# Editing a minibinder against a Flavobacterium SCP2 domain-containing protein

The target is an SCP2 domain-containing protein from Flavobacterium.

Target sequence: MSKASEIKAAIKAIVDADPNYPMNVVVQSIEGETCTVKFASGFITSDVRLNATVTDGEDYLLLTPLEGSDVTILSIDGTLSNLVVIKIDQLKKFEFFQSGLKVAFDSEDKKVQIKNEAVNLKDLFSGFADIIKILKVGVLAPNAPSSTVTPDVLTAVEQLEAKINQLLK

Starting binder: MSKRKKRKIVDIENFQKMAEKPDDIQQLIYEIILAINDLLDRIEELEEEDDEDDEEEIEELEKKLAILIELLMKLIERKKKQEEEEQ

All structures and binding outcomes here are computed predictions, and none has been tested experimentally.

## Gln26Asp + Gln27Lys + Leu65Lys

Predicted affinity decreases sharply, so the starting binder remains the working design. In its second helix, Gln26 rests against target Tyr21, while Gln27 contacts target Met23 and hydrogen-bonds to the Asn24 backbone. Leu65, in the third helix, only grazes target Ile7. The candidate has no reliable modelled placement. New charges near hydrophobic groups may be costly, but the edits cannot be separated.

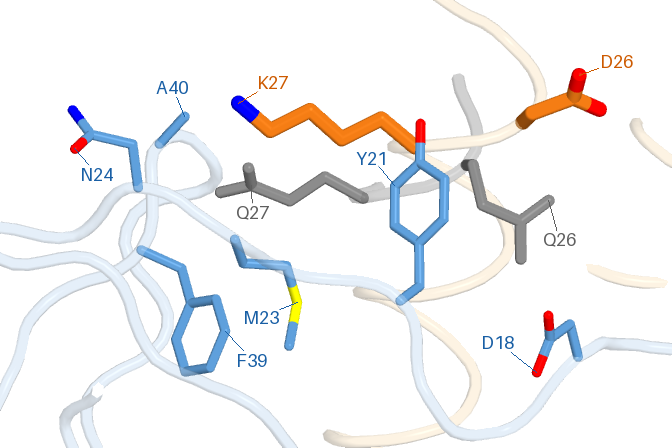
Gln27Lys and Gln26Asp near target Tyr21, Met23 and Asn24, with old side chains gray, new ones orange and target residues blue. Dashes in these pictures mark polar contacts in a single prediction; a bond that most other predictions lack is treated as absent in the text.

## Met18Ala + Leu34Ile + Ile76Leu

This candidate is predicted to be beneficial and becomes the working design. Leu34, in the second helix, touched target Phe39, Phe43 and Leu80. Ile34 keeps those partners and also reaches Met23, Thr45 and Leu83, suggesting that its branched shape suits this largely hydrophobic patch. Binder Phe15 also gains target Phe43, and binder Asn37 forms hydrogen bonds to target Ser81 and the Thr79 backbone.

Ala18 gives up most of methionine's contact with target Ala40 and Ser41, Leu76 loosens from target Ile14, and the backbone hydrogen bonds made by binder Asn14 and Gln27 disappear. Ile34 is the likeliest source of the gain, though it is not tested alone.

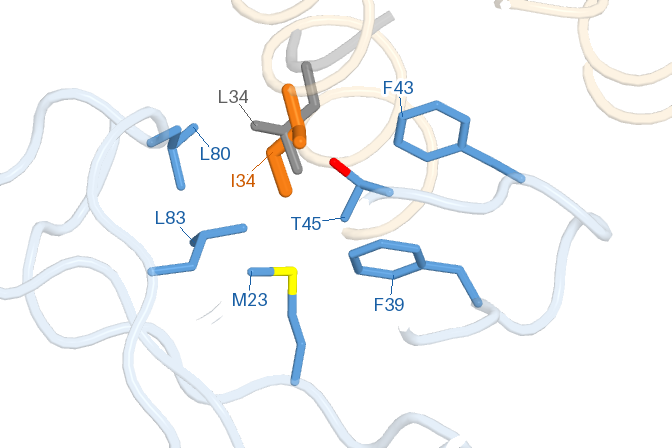
Leu34Ile among target Met23, Phe39, Phe43, Thr45, Leu80 and Leu83.

## Ile34Val + Asp38Met + Glu44Tyr

Predicted affinity drops steeply, and the candidate is set aside with its binding geometry unresolved. Valine is a carbon shorter than Ile34 and may underfill the hydrophobic patch. Methionine cannot reproduce Asp38's hydrogen bond to target Thr45, and tyrosine adds bulk where Glu44 meets target Ala4. Any of these could contribute.

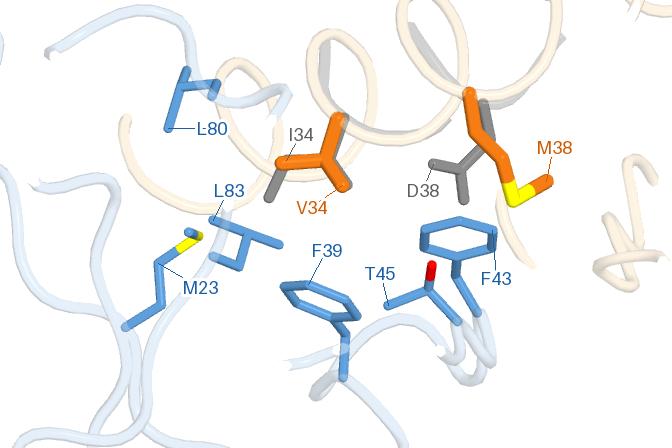
Ile34Val and Asp38Met near target Phe39, Phe43 and Thr45.

## Gln27Glu + Glu31Met + Asp41Gly

These edits are predicted to be strongly deleterious and are not kept. Gln27 makes only light contact in the working design, but Glu31 lies against target Phe39 and hydrogen-bonds to Ser41, and binder Asp41 forms a salt bridge with target Lys8. The replacements remove both polar partners, and glycine may also weaken the helix. No dependable complex emerges to show which matters most.

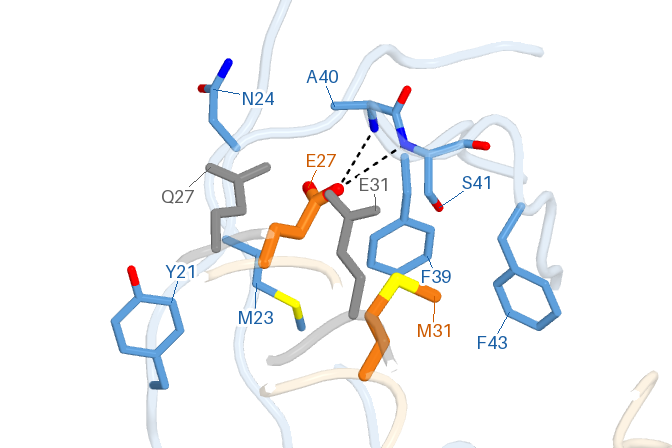
Gln27Glu and Glu31Met near target Asn24, Phe39 and Ser41.

## Ile29Leu + Ile34Glu

A large decrease in predicted affinity rules this pair out, and the binder's position becomes uncertain. Ile29 has no consistent target contact, and leucine is a mild substitution. Suspicion therefore falls on Glu34, since burying a carboxylate among the target's phenylalanines and leucines would mean shedding water with little compensation.

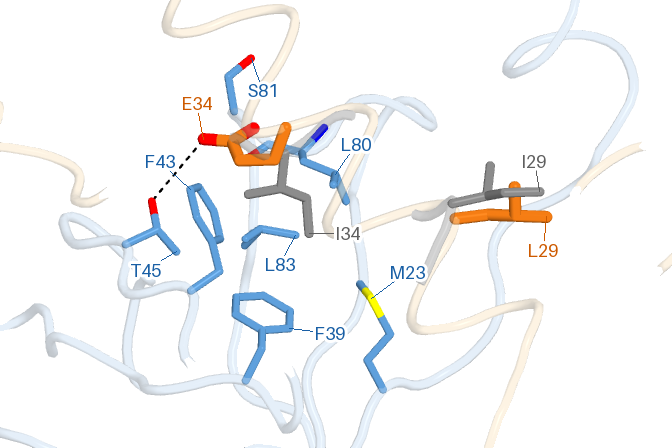
Ile34Glu and Ile29Leu with target Phe39, Phe43, Leu80 and Leu83.

## Glu31Gln + Leu40Met

Although both edits look conservative, they are predicted to be highly deleterious and are dropped. Glutamine keeps Glu31's length but loses its charge, which could weaken the hydrogen bond to target Ser41. Methionine is more flexible than Leu40, which nestles against Ala4, Ile7 and Lys8 on a target helix. Without a trustworthy model of the complex, both explanations stay open.

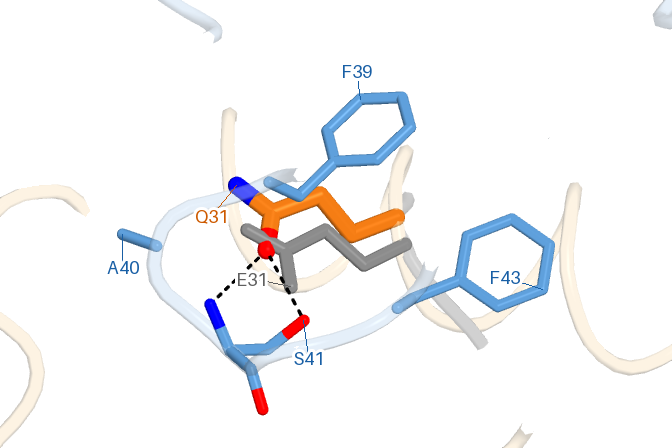
Glu31Gln beside target Phe39 and Ser41.

## Asn37Trp + Asp38Tyr

Predicted affinity decreases greatly, leaving the working design unchanged. Asn37 hydrogen-bonded to target Ser81 and the backbone of Thr79 and Leu80. Tryptophan instead leans against target Lys8, Ile11, Lys12 and Thr79. Tyr38 finds no lasting partner where aspartate bonded to target Thr45, and Ile34 loses Thr45 too. Binder Ile9 and Val10 gain contacts with target Ile44 and Phe43, but these apparently cannot replace the lost hydrogen bonds.

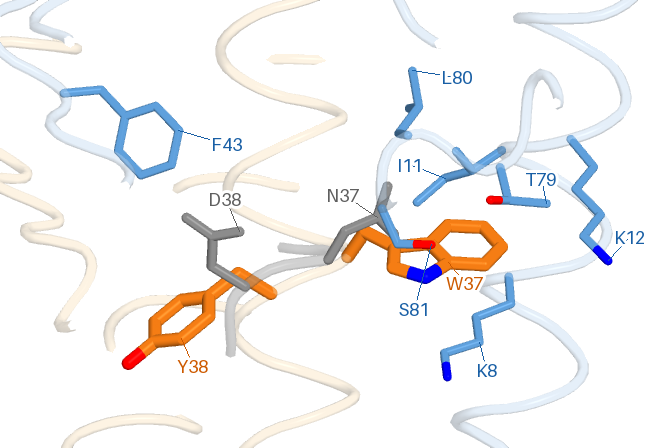
Asn37Trp and Asp38Tyr with target Ile11, Phe43, Thr79 and Ser81.

## Val10Leu + Glu31Met + Asp38Met

The candidate is predicted to be severely deleterious and is discarded without a credible bound arrangement. Val10, in the binder's N-terminal loop, only brushes target Phe43. The methionines remove the carboxylates that bond to target Ser41 and Thr45, suggesting that extra hydrophobicity is a poor trade beside these hydroxyl groups.

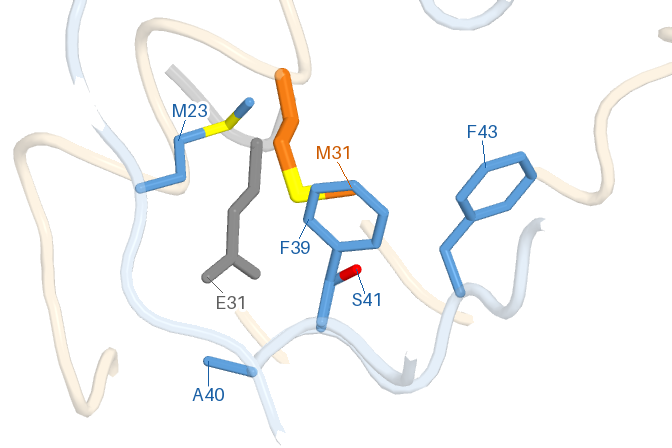
Glu31Met near target Phe39, Ser41 and Phe43.

## Lys8Leu + Ile36Tyr

Predicted affinity decreases, so neither edit carries forward. Binder Lys8 skimmed target Ser46 and Asp47, whereas leucine contacts Phe43. Tyr36 retains isoleucine's partner, target Ile11. Elsewhere, binder Glu31 gains a bond to the target Ser41 backbone, but Ile34 loses target Thr45, Asn37 loses Ser81 and Leu40 loses Ala4. The larger ring may nudge the second helix out of position.

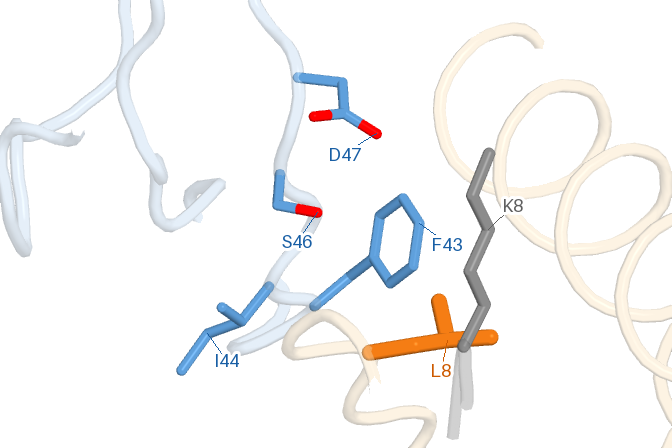
Lys8Leu with target Phe43, Ile44, Ser46 and Asp47.

## Glu31Asp + Ile36Met

This pair brings a major fall in predicted affinity and is left behind. Aspartate preserves Glu31's charge but may be too short to lie along target Phe39 and reach Ser41. Methionine replaces a branched side chain against target Ile11 with a flexible one. The modelled placement is too uncertain to check either effect.

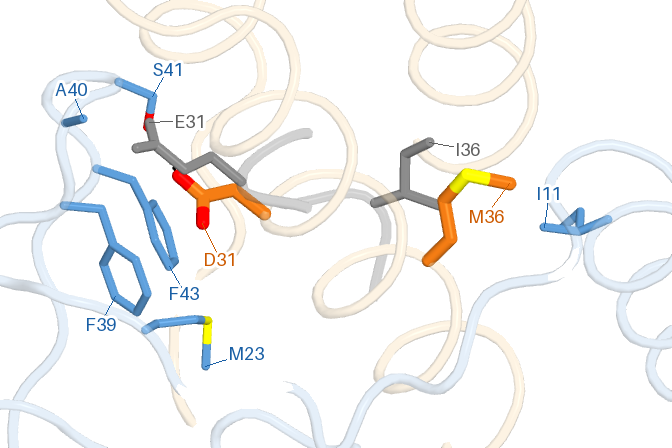
Glu31Asp and Ile36Met with target Ile11, Phe39 and Ser41.

## Lys8Pro + Asn14Val

Predicted affinity increases, and both edits enter the working design. Where binder Lys8 made only glancing contact, proline sits against target Ile44 and Ser46, and its ring may also stiffen the loop. In the first helix, Asn14 scarcely reached target Ser41, while valine covers Ser41, Gly42 and Phe43. Compact nonpolar side chains seem to suit this edge of the site, although their separate contributions are unknown.

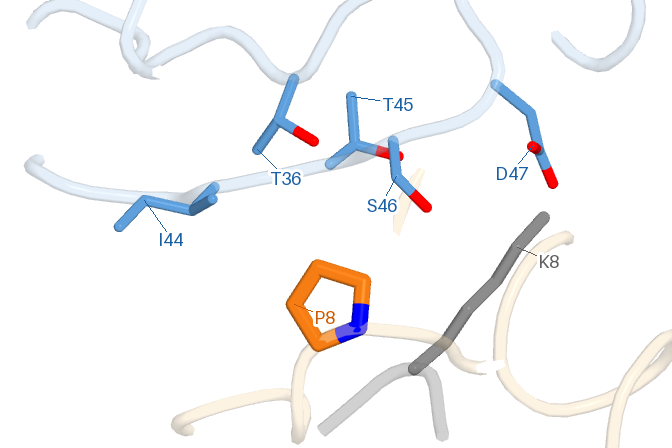
Lys8Pro beside target Ile44 and Ser46.

## Ile33Met + Ile36Lys + Met73Leu

The combination is predicted to be neutral, and the working design stays. Ile33 touched target Ile11, Val15 and Leu80, of which methionine keeps only Leu80. Lys36 still meets target Ile11, presumably through its hydrocarbon stem. Leu73 loses target Ile14, but binder Leu72 picks it up. Binder Asp24 gains a hydrogen bond to target Tyr21, while the salt bridge to target Lys8 and some packing by Val14 and Leu40 disappear. The gains may offset the losses.

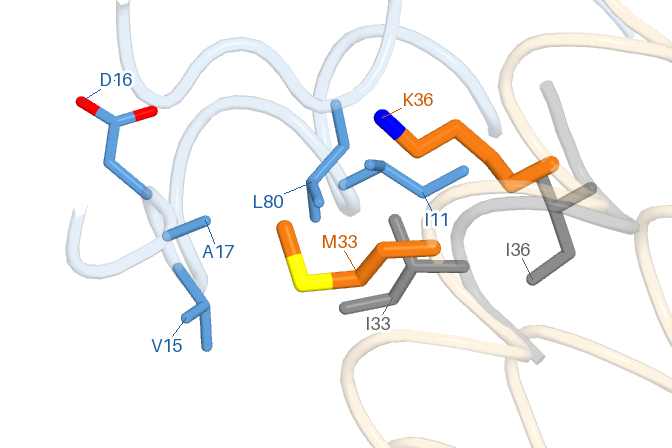
Ile33Met and Ile36Lys near target Ile11, Val15 and Leu80.

## Asp24Ala + Ile33Phe + Ile36Ala

These edits are predicted to be deleterious and are not adopted. Ala24 loses a faint contact with target Tyr21, and Ala36 no longer reaches target Ile11. Phe33 keeps target Ile11 and Val15 but trades Leu80 for Lys12. The binder shifts, with Pro8 moving from target Ile44 and Ser46 to Leu80, and Tyr30 losing Leu80. Added bulk at 33 and a gap at 36 plausibly reseat the helix.

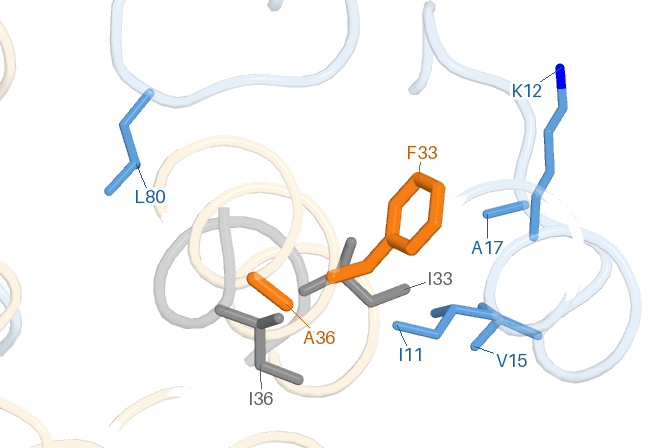
Ile33Phe and Ile36Ala with target Ile11, Lys12, Val15 and Leu80.

## Arg7Tyr + Glu31Asp + Ala35Leu

Predicted affinity falls markedly, so the working design stands. Arg7 only skirts target Ser46 and Asp47. The greater risks appear to be shortening Glu31 again and enlarging Ala35, which sits against target Phe43 and may have no room for leucine. The candidate yields no convincing complex in which to distinguish them.

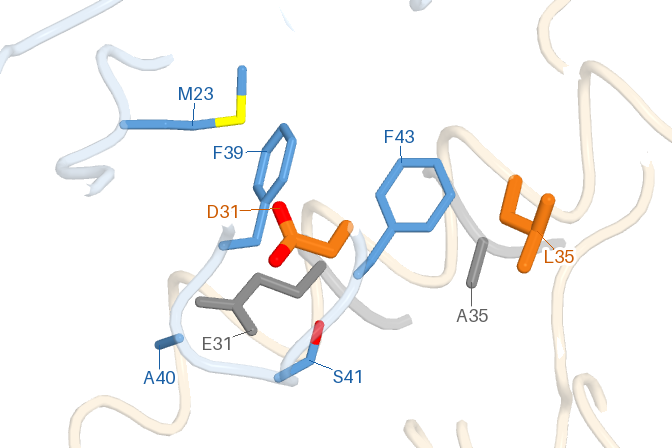
Glu31Asp and Ala35Leu near target Phe39, Ser41 and Phe43.

## Val14Ile + Gln27Lys

The pair is predicted to be strongly deleterious and is not retained. Ile14 meets the same target residues as valine: Ser41, Gly42 and Phe43. Lys27 loses glutamine's contact with target Met23. These modest changes do not explain so large a decline, though Gln27Lys also appears in the first candidate, which fares similarly.

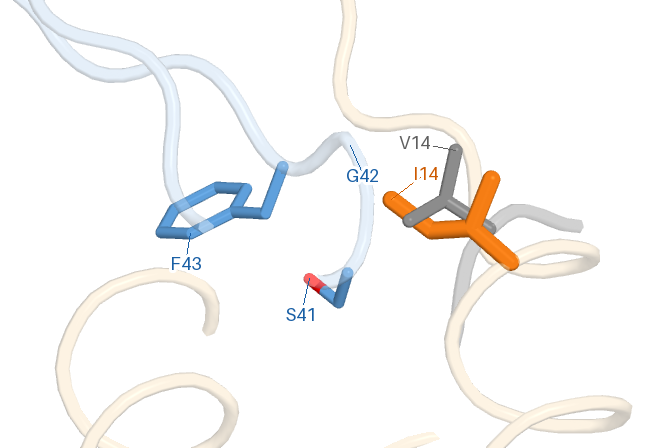
Val14Ile against target Ser41, Gly42 and Phe43.

## Lys5Arg + Ile36Ala + Asn37Tyr

Predicted affinity decreases, and the edits are dropped. Arg5 preserves the loop's salt bridge to target Asp47, while Ala36 retains only a trace of contact with target Ile11. Tyr37 lies against target Ile11, Leu80 and Ser81 and still bonds to the Thr79 backbone, but loses asparagine's other hydrogen bonds. Binder Ile34 also loses target Leu80. Again, an aromatic ring seems a poor substitute for the small amide.

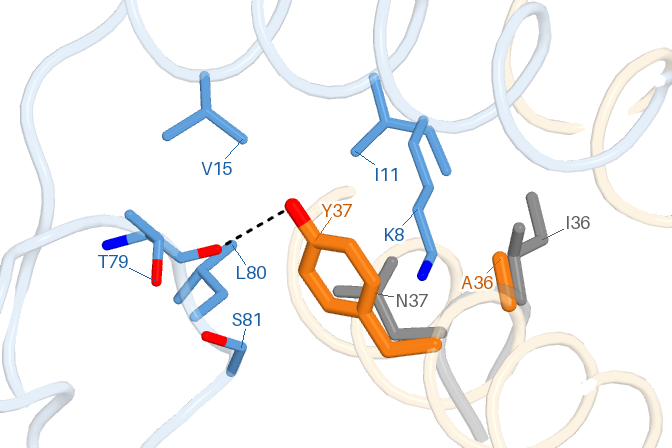
Asn37Tyr and Ile36Ala with target Ile11, Thr79, Leu80 and Ser81.

## Leu28Met + Glu31Arg

With these edits, predicted affinity decreases drastically and no reliable placement is found, so the working design holds. Leu28 has only marginal contact with target Ser41. Arginine reverses Glu31's charge and puts a longer hydrogen-bond donor where an acceptor met that serine, making it the more likely cause.

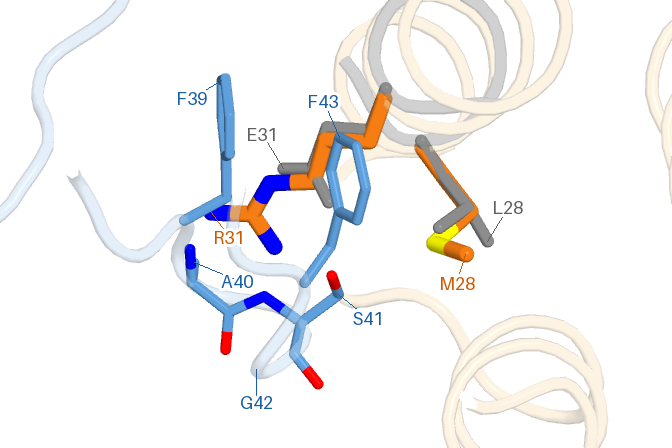
Glu31Arg and Leu28Met, laid onto the earlier design's pose, near target Phe39 and Ser41.

## Lys5Tyr + Arg7Lys + Glu44Ser

This candidate is predicted to be neutral and does not replace the working design. Tyr5 gives up the salt bridge to target Asp47, while Lys7 turns a light touch on target Ser46 into firmer contact and a hydrogen bond to its backbone. Ser44 just reaches target Ala4, where glutamate has no persistent contact by this stage. The loop appears able to exchange one polar interaction for another.

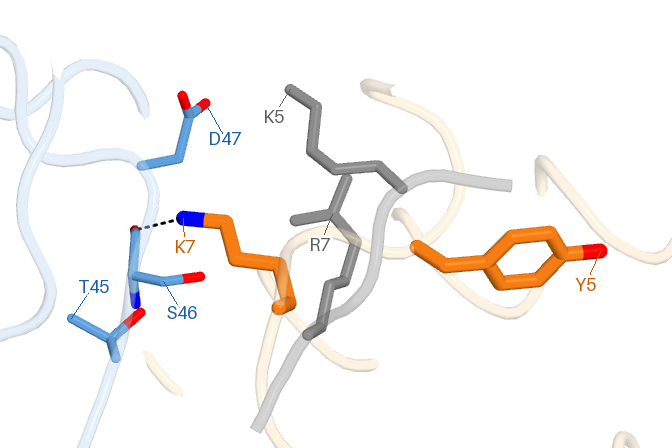
Arg7Lys and Lys5Tyr near target Ser46 and Asp47.

## The final design and what the target favors

The best design carries Lys8Pro + Asn14Val + Met18Ala + Leu34Ile + Ile76Leu. Its modelled interface is confident, and its predicted affinity is far above that of the starting binder.

Final sequence: MSKRKKRPIVDIEVFQKAAEKPDDIQQLIYEIIIAINDLLDRIEELEEEDDEDDEEEIEELEKKLAILIELLMKLLERKKKQEEEEQ

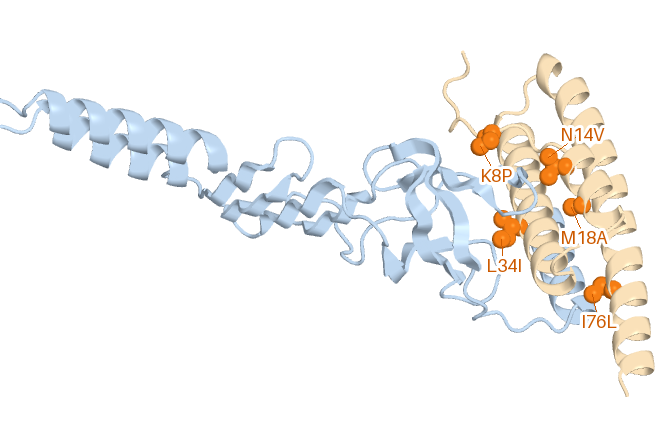
The final complex, with the target pale blue, the binder pale orange and side chains that differ from the start as orange spheres.

The predictions favor an interface built on the binder's second helix. Ile34 fills the hydrophobic patch around target Phe39, Phe43 and Leu80, with a small Ala35 beside it. Binder Tyr30 covers target Tyr21 and Leu80, while aliphatic side chains at 33, 36 and 40 line the target helix bearing Ile7, Ile11 and Val15. At the edge, compact Pro8 and Val14 extend the contact along target Ser41 to Ser46.

Around that core, the predictions favor well-fitted polar groups: binder Glu31 for target Ser41, Asn37 for the Thr79 to Ser81 loop, and Asp38 for Thr45. Every candidate that replaces Glu31 fares far worse, although each carries other edits too. The salt bridges from binder Lys5 and Asp41 look more negotiable, since each is lost in a neutral candidate.

The changes to avoid, on this computed and always combined evidence, are replacing Glu31 or Gln27, shrinking or charging position 34, putting aromatic rings at 37, swapping Asp38 for a bulky uncharged residue, and cutting position 36 down to alanine.